# A minibinder on the surface of a TNase-like domain

The surface we are looking at belongs to a TNase-like domain-containing protein from Pseudomonadota. It is a largely hydrophobic patch of strands, bordered by a helix and by loops bearing charged side chains.

Here is the target: MLFFLPAGAALAESFIAGSVIVLDGDTVLVWRETGGRPQKVRLADIDAPEKDQDFGDASKRSLMEMLSGLQVRVDPVAVDVYGRLVARLYTDGGSVNEELIRRGMAWEYSLQHRNREYLRLQDDARQARRGLWAQRDPMAPSQWRKIHPAVPHEPPQPDYRCGSKRHCGQIVTCDEAHYHLTRCGVKALDPDGDGLPCDALCAAR

And here is our starting binder, 77 residues long: DDDSMEITITNNDIKIKITLDDDDEEYTLTGKIEGDTAIIEIDNEDDEMLRFIATSMLRILIKRLRLKNGVKVIVKQ

Folding the sequences together gives this model.
């Protein structure tokens, strides 16, 4: 898979995170030392159990423990189709990505399985029954996602924060659609340009 | 996305508010600047996320406030 390196964040050499918050076993939220807007960082070449999958909490906690109180270096390698920075993370203890695999907290997930070292680390963890490999029949997160497609955990609700919604499938009421179109400038909600956003939602009469 | 961190400093009092939009979670930490040190206070030592957040603030606070003696995390009584 070929990633584009946009002129902004993806050109960055390695940098020291100003702040880090762990979102799940393979995703962190990172602030630069200057602050500003946070950036989601996906750990390259690994795939951790999902939040609602067995071992998901254990994987997340393991990543939190590895980073706690330590300087975190982010080494970007790409930006994915979701706009996340794809990176390797390091502490003074070494590669975080490798250690997650070594401990059985994540699966190897490189493009076409080309990361031979991560495959070897995964085989070692599997044979030693470390972490998720202690489960009787561990399921790959990619398979879990296929069986359990993303479903909202709560009913959709109106949201009047600009930037929060970008297409009609996210919009709950016609009033909210008008708000995002007119106050937030989301012109994609009115592709015909007639001033009526989300025709199916707003054209009820 | 609406993930955010807001740091407010008033008369040496520190307030940090973190919003994680996707999880509908919000964390607030307080503290104070004493000399060249920031003291971040948490009120639940068993809350792993609060402890993690408090320790992850170190470089931003050190850099932005020129704290020569760094950041300390203590448990509030």

All structures and binding effects here are computed, and would need confirming by experiment. We compare each mutant with the working design, the best so far, and replacements are always in the binder.

## The acidic loops and the central patch

We begin with aspartate in place of Ser4 and asparagine in place of Asp22. Carrying these, the binder is predicted to be greatly impaired. Ser4 grazes target Trp31 and Asp22 forms a salt bridge with target Lys40. Asparagine lacks that charge, but the mutant cannot be placed reliably, so the cause is uncertain.

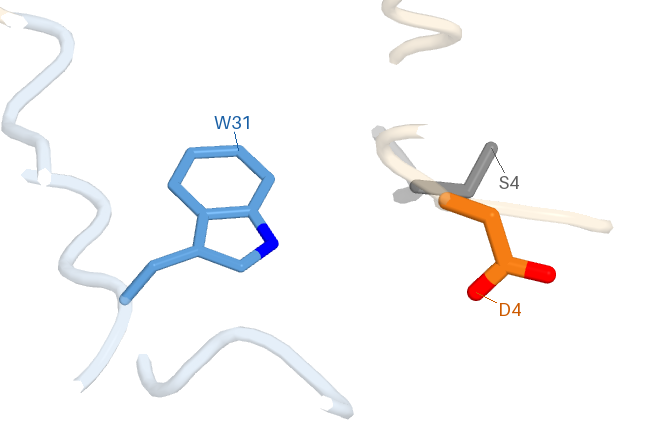
Aspartate (orange) in place of Ser4 (gray), overlaid on the earlier pose beside target Trp31 (blue). Throughout, dashed lines are the polar contacts of just the one model drawn; only those that persist from model to model count as bonds in the text.

Serine in place of Asp2, alanine in place of Leu20 and methionine in place of Phe52 are expected to lower affinity sharply. Originally, Asp2 pairs with target Arg161, while Leu20 and Phe52 cover the patch around target Ile21. No dependable complex emerges, perhaps because both charge and hydrophobic bulk are lost.

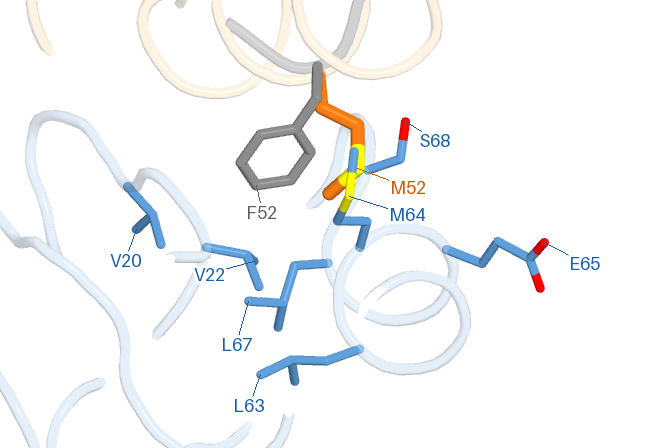
Methionine in place of Phe52, overlaid on the earlier pose near target Val20, Val22 and Met64.

With phenylalanine in place of Asp3, valine in place of Ile53 and threonine in place of Ile60, computed affinity trails far behind the working design's. The original residues meet target Leu29, Ile21 and Gly18, respectively. Shortening both isoleucines may loosen the helix's fit, though the new contacts are unresolved.

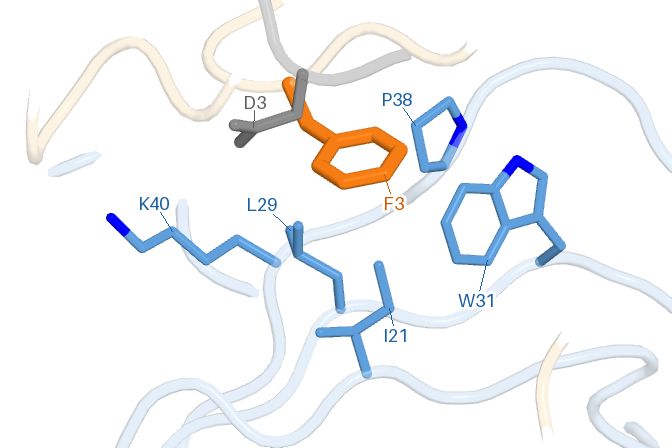
Phenylalanine in place of Asp3, with target Leu29, Trp31 and Lys40.

Now take glutamate in place of Asp21, tyrosine in place of Phe52 and glutamate in place of Arg59. The prediction is much weaker binding. Asp21 has no regular partner, but Phe52 sits among hydrophobic residues and Arg59 pairs with target Glu33. Crowding or repulsion could contribute, but we have no trustworthy arrangement to inspect.

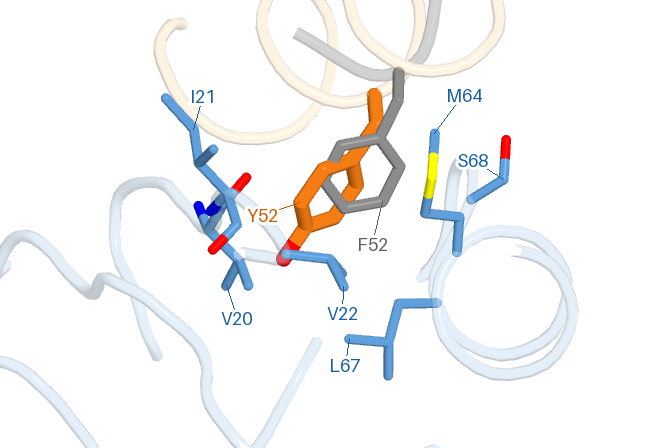
Tyrosine in place of Phe52, overlaid on the earlier pose near target Val22 and Met64.

Histidine in place of Phe52, alone, is modelled as affinity-enhancing. It gives up phenylalanine's contacts with target Val20, Leu67 and Ser68, keeps Ile21, Val22 and Met64, and hydrogen-bonds to the Val22 backbone. A ring that also satisfies a backbone polar group plausibly suits this strand. Elsewhere, binder Asp3 gains a salt bridge to target Lys40, and binder Leu20 leaves target Ile21. This becomes the working design.

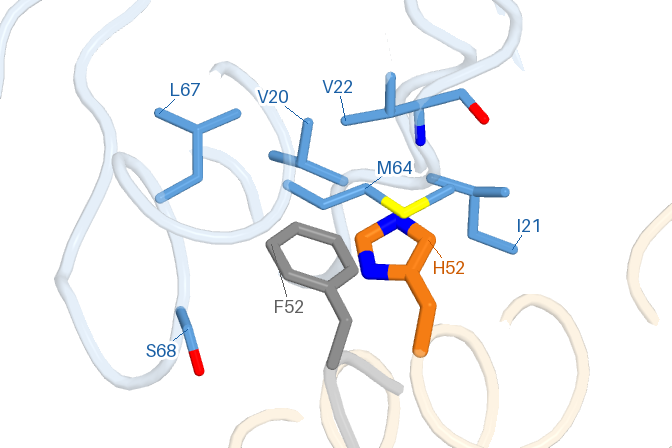
Histidine in place of Phe52, with target Ile21, Val22 and Met64.

## The binder's second strand and helix

Carrying valine in place of Ile18 and isoleucine in place of Leu58, the binder improves in predicted binding. Position 18 still rests against target Ile21, and position 58 still has no lasting partner, so the contacts don't explain the gain. We keep both.

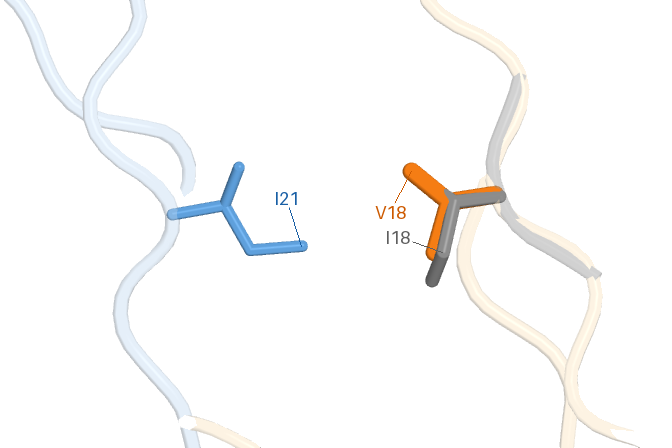
Valine in place of Ile18 beside target Ile21, with the old binder overlaid on the new pose.

Isoleucine in place of Leu20, glutamate in place of Asp21 and proline in place of Glu48 are expected to raise affinity. Position 20 stays against target Leu23, and position 21 remains unengaged. Proline forfeits a salt bridge to target Arg61, yet binder Met49 and Met57 now meet target Met64 and Trp31, respectively. That packing may outweigh the loss, and all three replacements go forward.

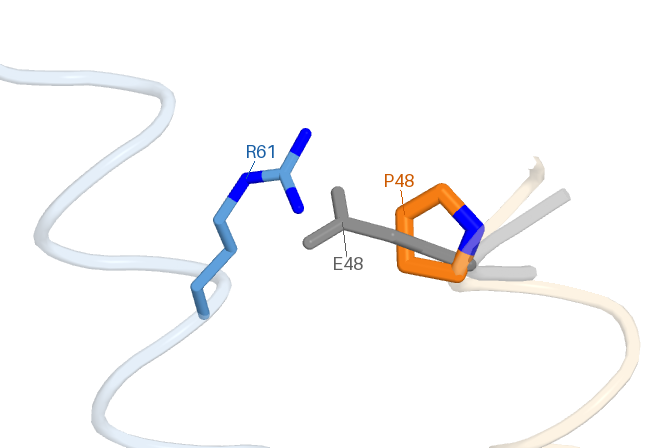
Proline in place of Glu48, beside target Arg61.

The computed affinity with tyrosine in place of Thr55 roughly equals the working design's. Threonine rests on target Ser68, whereas tyrosine only skims Ser68 and Gly69, so its bulk apparently adds little. Threonine stays.

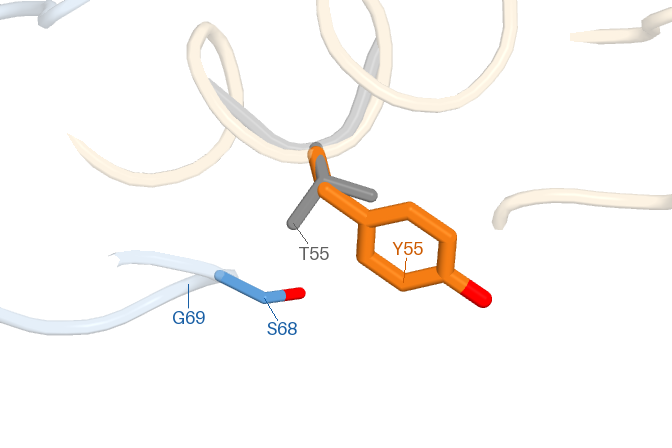
Tyrosine in place of Thr55 near target Ser68 and Gly69, with the old binder overlaid.

Consider arginine in place of Val18 and valine in place of Ile20. The prediction is greatly reduced binding. Val18 by now lacks a steady contact, while Ile20 meets target Leu23. The mutant's placement is unclear, but added charge and reduced bulk may both sit poorly near this hydrophobic patch.

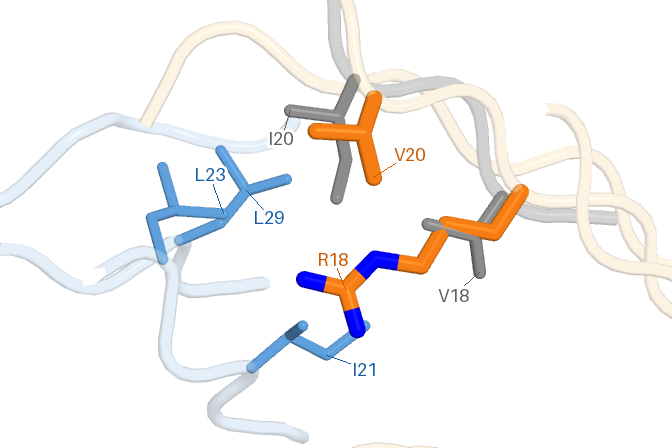
Arginine in place of Val18 and valine in place of Ile20, overlaid on the earlier pose near target Ile21, Leu23 and Leu29.

Leucine in place of Ile20, proline in place of Thr55 and arginine in place of Ile60 are modelled as strongly affinity-reducing. No convincing complex forms. Leucine is tolerated at 20 in earlier designs, so suspicion falls elsewhere: proline might distort the helix beside target Ser68, and arginine puts charge where Ile60 covers target Gly18 and Trp31.

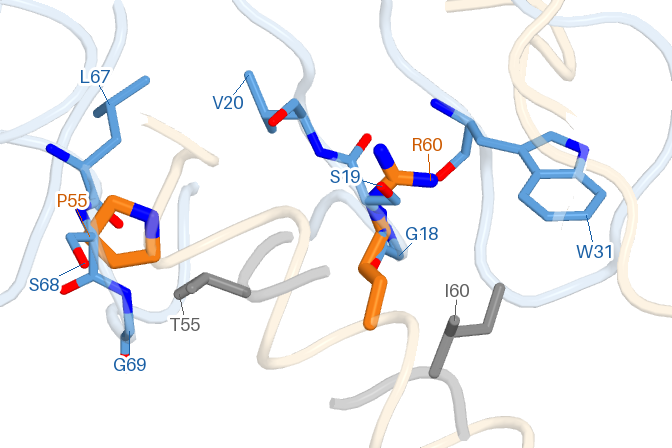
Proline in place of Thr55 and arginine in place of Ile60, overlaid on the earlier pose near target Gly18, Trp31 and Ser68.

## The polar rim

Carrying serine in place of Thr55 and glutamate in place of Lys63, the binder is predicted to bind less well. Serine hydrogen-bonds to target Ser68, but position 63 trades a salt bridge with target Glu33 for like-charge repulsion, the likelier cause. Contacts with target Met64, Gln71 and Trp31 are lost too.

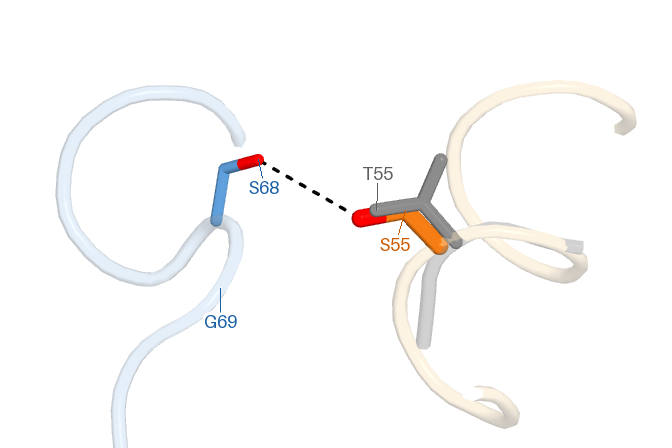
Serine in place of Thr55 near target Ser68 and Gly69, with the old binder overlaid.

Arginine in place of Ile7 and glutamate in place of Arg59 are expected to lower affinity greatly. Ile7 lies against target Trp31, which arginine merely brushes, and glutamate loses Arg59's hydrogen bond to target Gln71. The binder shifts, and its Met5 loses packing. Perhaps the trouble is that neither new residue offers a substitute contact.

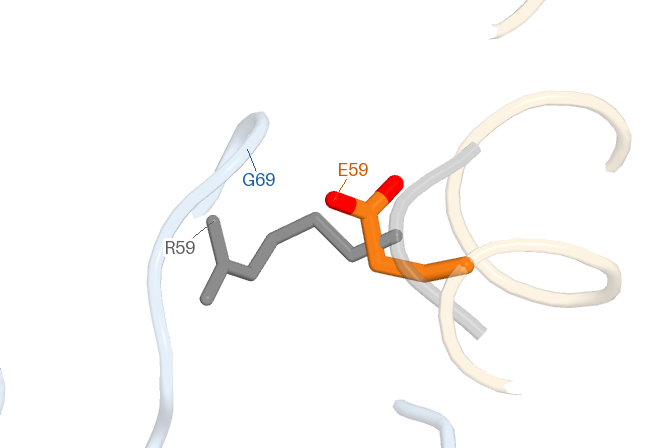
Glutamate in place of Arg59 near target Gly69, with the old binder overlaid.

With tryptophan in place of Asp22 and glutamine in place of Asp23, modelled affinity falls far short of the working design's. Salt bridges to target Lys40 and Lys51 give way to a glancing contact with Lys40 and a hydrogen bond to the target's Leu23 backbone. Binder Met57 also leaves target Trp31. This loop seems to need negative charge.

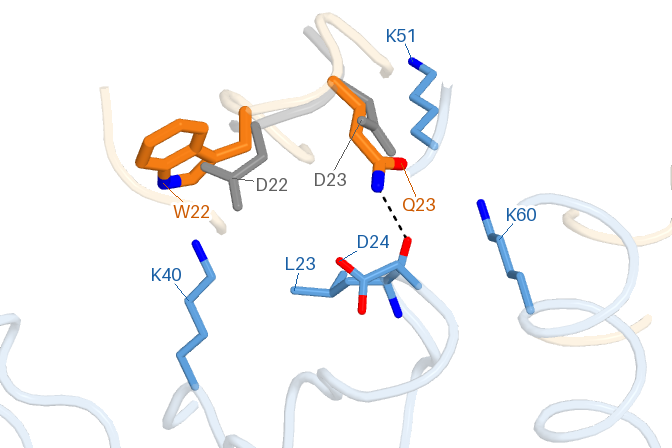
Tryptophan in place of Asp22 and glutamine in place of Asp23 near target Leu23, Lys40 and Lys51, with the old binder overlaid.

## The target loop around Gly69

Now look at serine in place of Asp3, valine in place of Ile58 and proline in place of Arg59. The prediction is stronger binding. Position 3 exchanges target Leu29 and Lys40 for Trp31. Val58 reaches target Gly69, and Pro59, without arginine's hydrogen bond, lies along target Gly69, Leu70 and Gln71. The binder shifts: its Met5 loses several contacts but gains target Ser19, its Asp1 pairs with target Lys40, and its Thr55 hydrogen-bonds to target Gly69, backbone to backbone. A closer fit to this loop may explain the gain, though no single replacement can be credited. We keep all three.

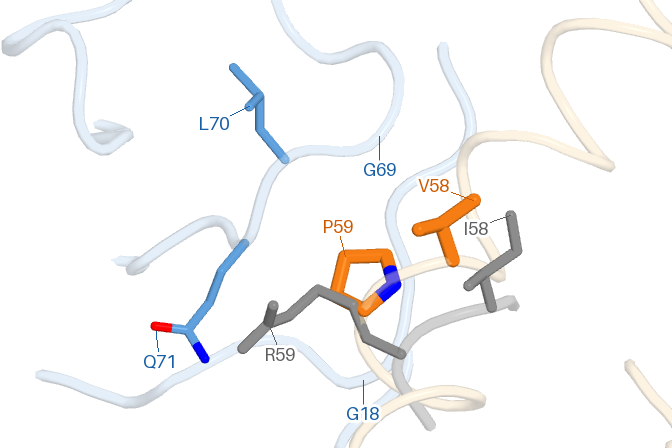
Valine in place of Ile58 and proline in place of Arg59, with target Gly69, Leu70 and Gln71.

On this background, tyrosine in place of Thr55 is modelled as about affinity-neutral. The contact with target Ser68 persists, as does the bond to target Gly69, presumably because it uses only backbone atoms. We retain threonine.

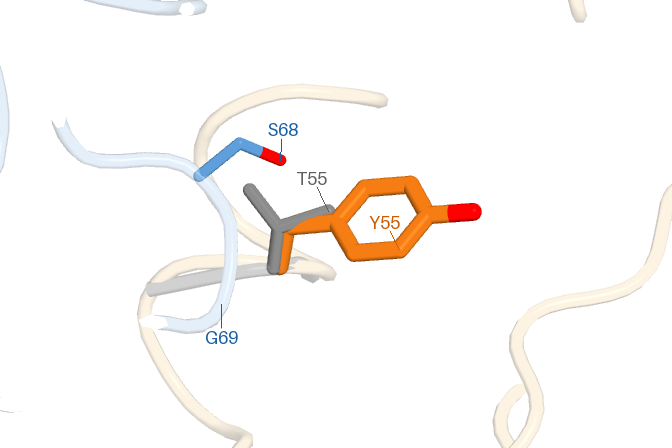
Tyrosine in place of Thr55, with target Ser68 and Gly69.

## The whole interface

The best design overall is the working design that gains Ser3, Val58 and Pro59, while retaining Val18, Ile20, Glu21, Pro48 and His52. It is predicted to bind far better than the start, with a confidently modelled interface.

Its sequence is: DDSSMEITITNNDIKIKVTIEDDDEEYTLTGKIEGDTAIIEIDNEDDPMLRHIATSMVPILIKRLRLKNGVKVIVKQ

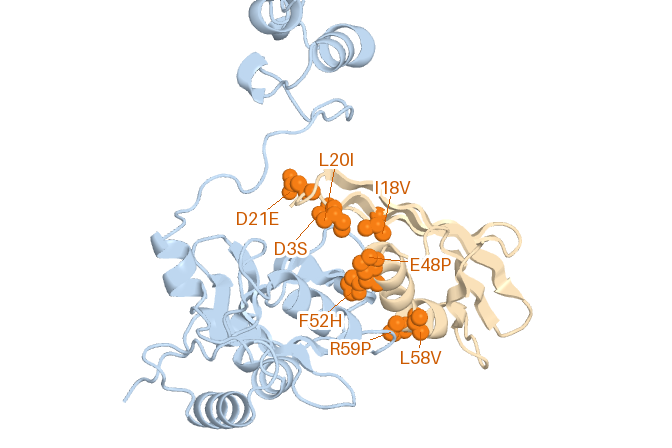
The final complex, with the target pale blue, the binder pale orange and side chains that differ from the start as orange spheres.

So what does this target want? At the center, the predictions favor histidine at binder position 52, combining packing with a hydrogen bond to the target backbone. Around it they favor aliphatic side chains at 18, 20 and 60, and compact valine and proline at 58 and 59, accompanied by Ser3. Position 55 accepts threonine or tyrosine.

At the rim, they favor complementary charges: aspartate at binder position 22 facing target Lys40, and lysine at 63 facing target Glu33. They argue against removing those charges, putting glutamate at 59 or proline at 55, or introducing arginine at 7, 18 or 60, although each of these cautions rests on mutants with several replacements.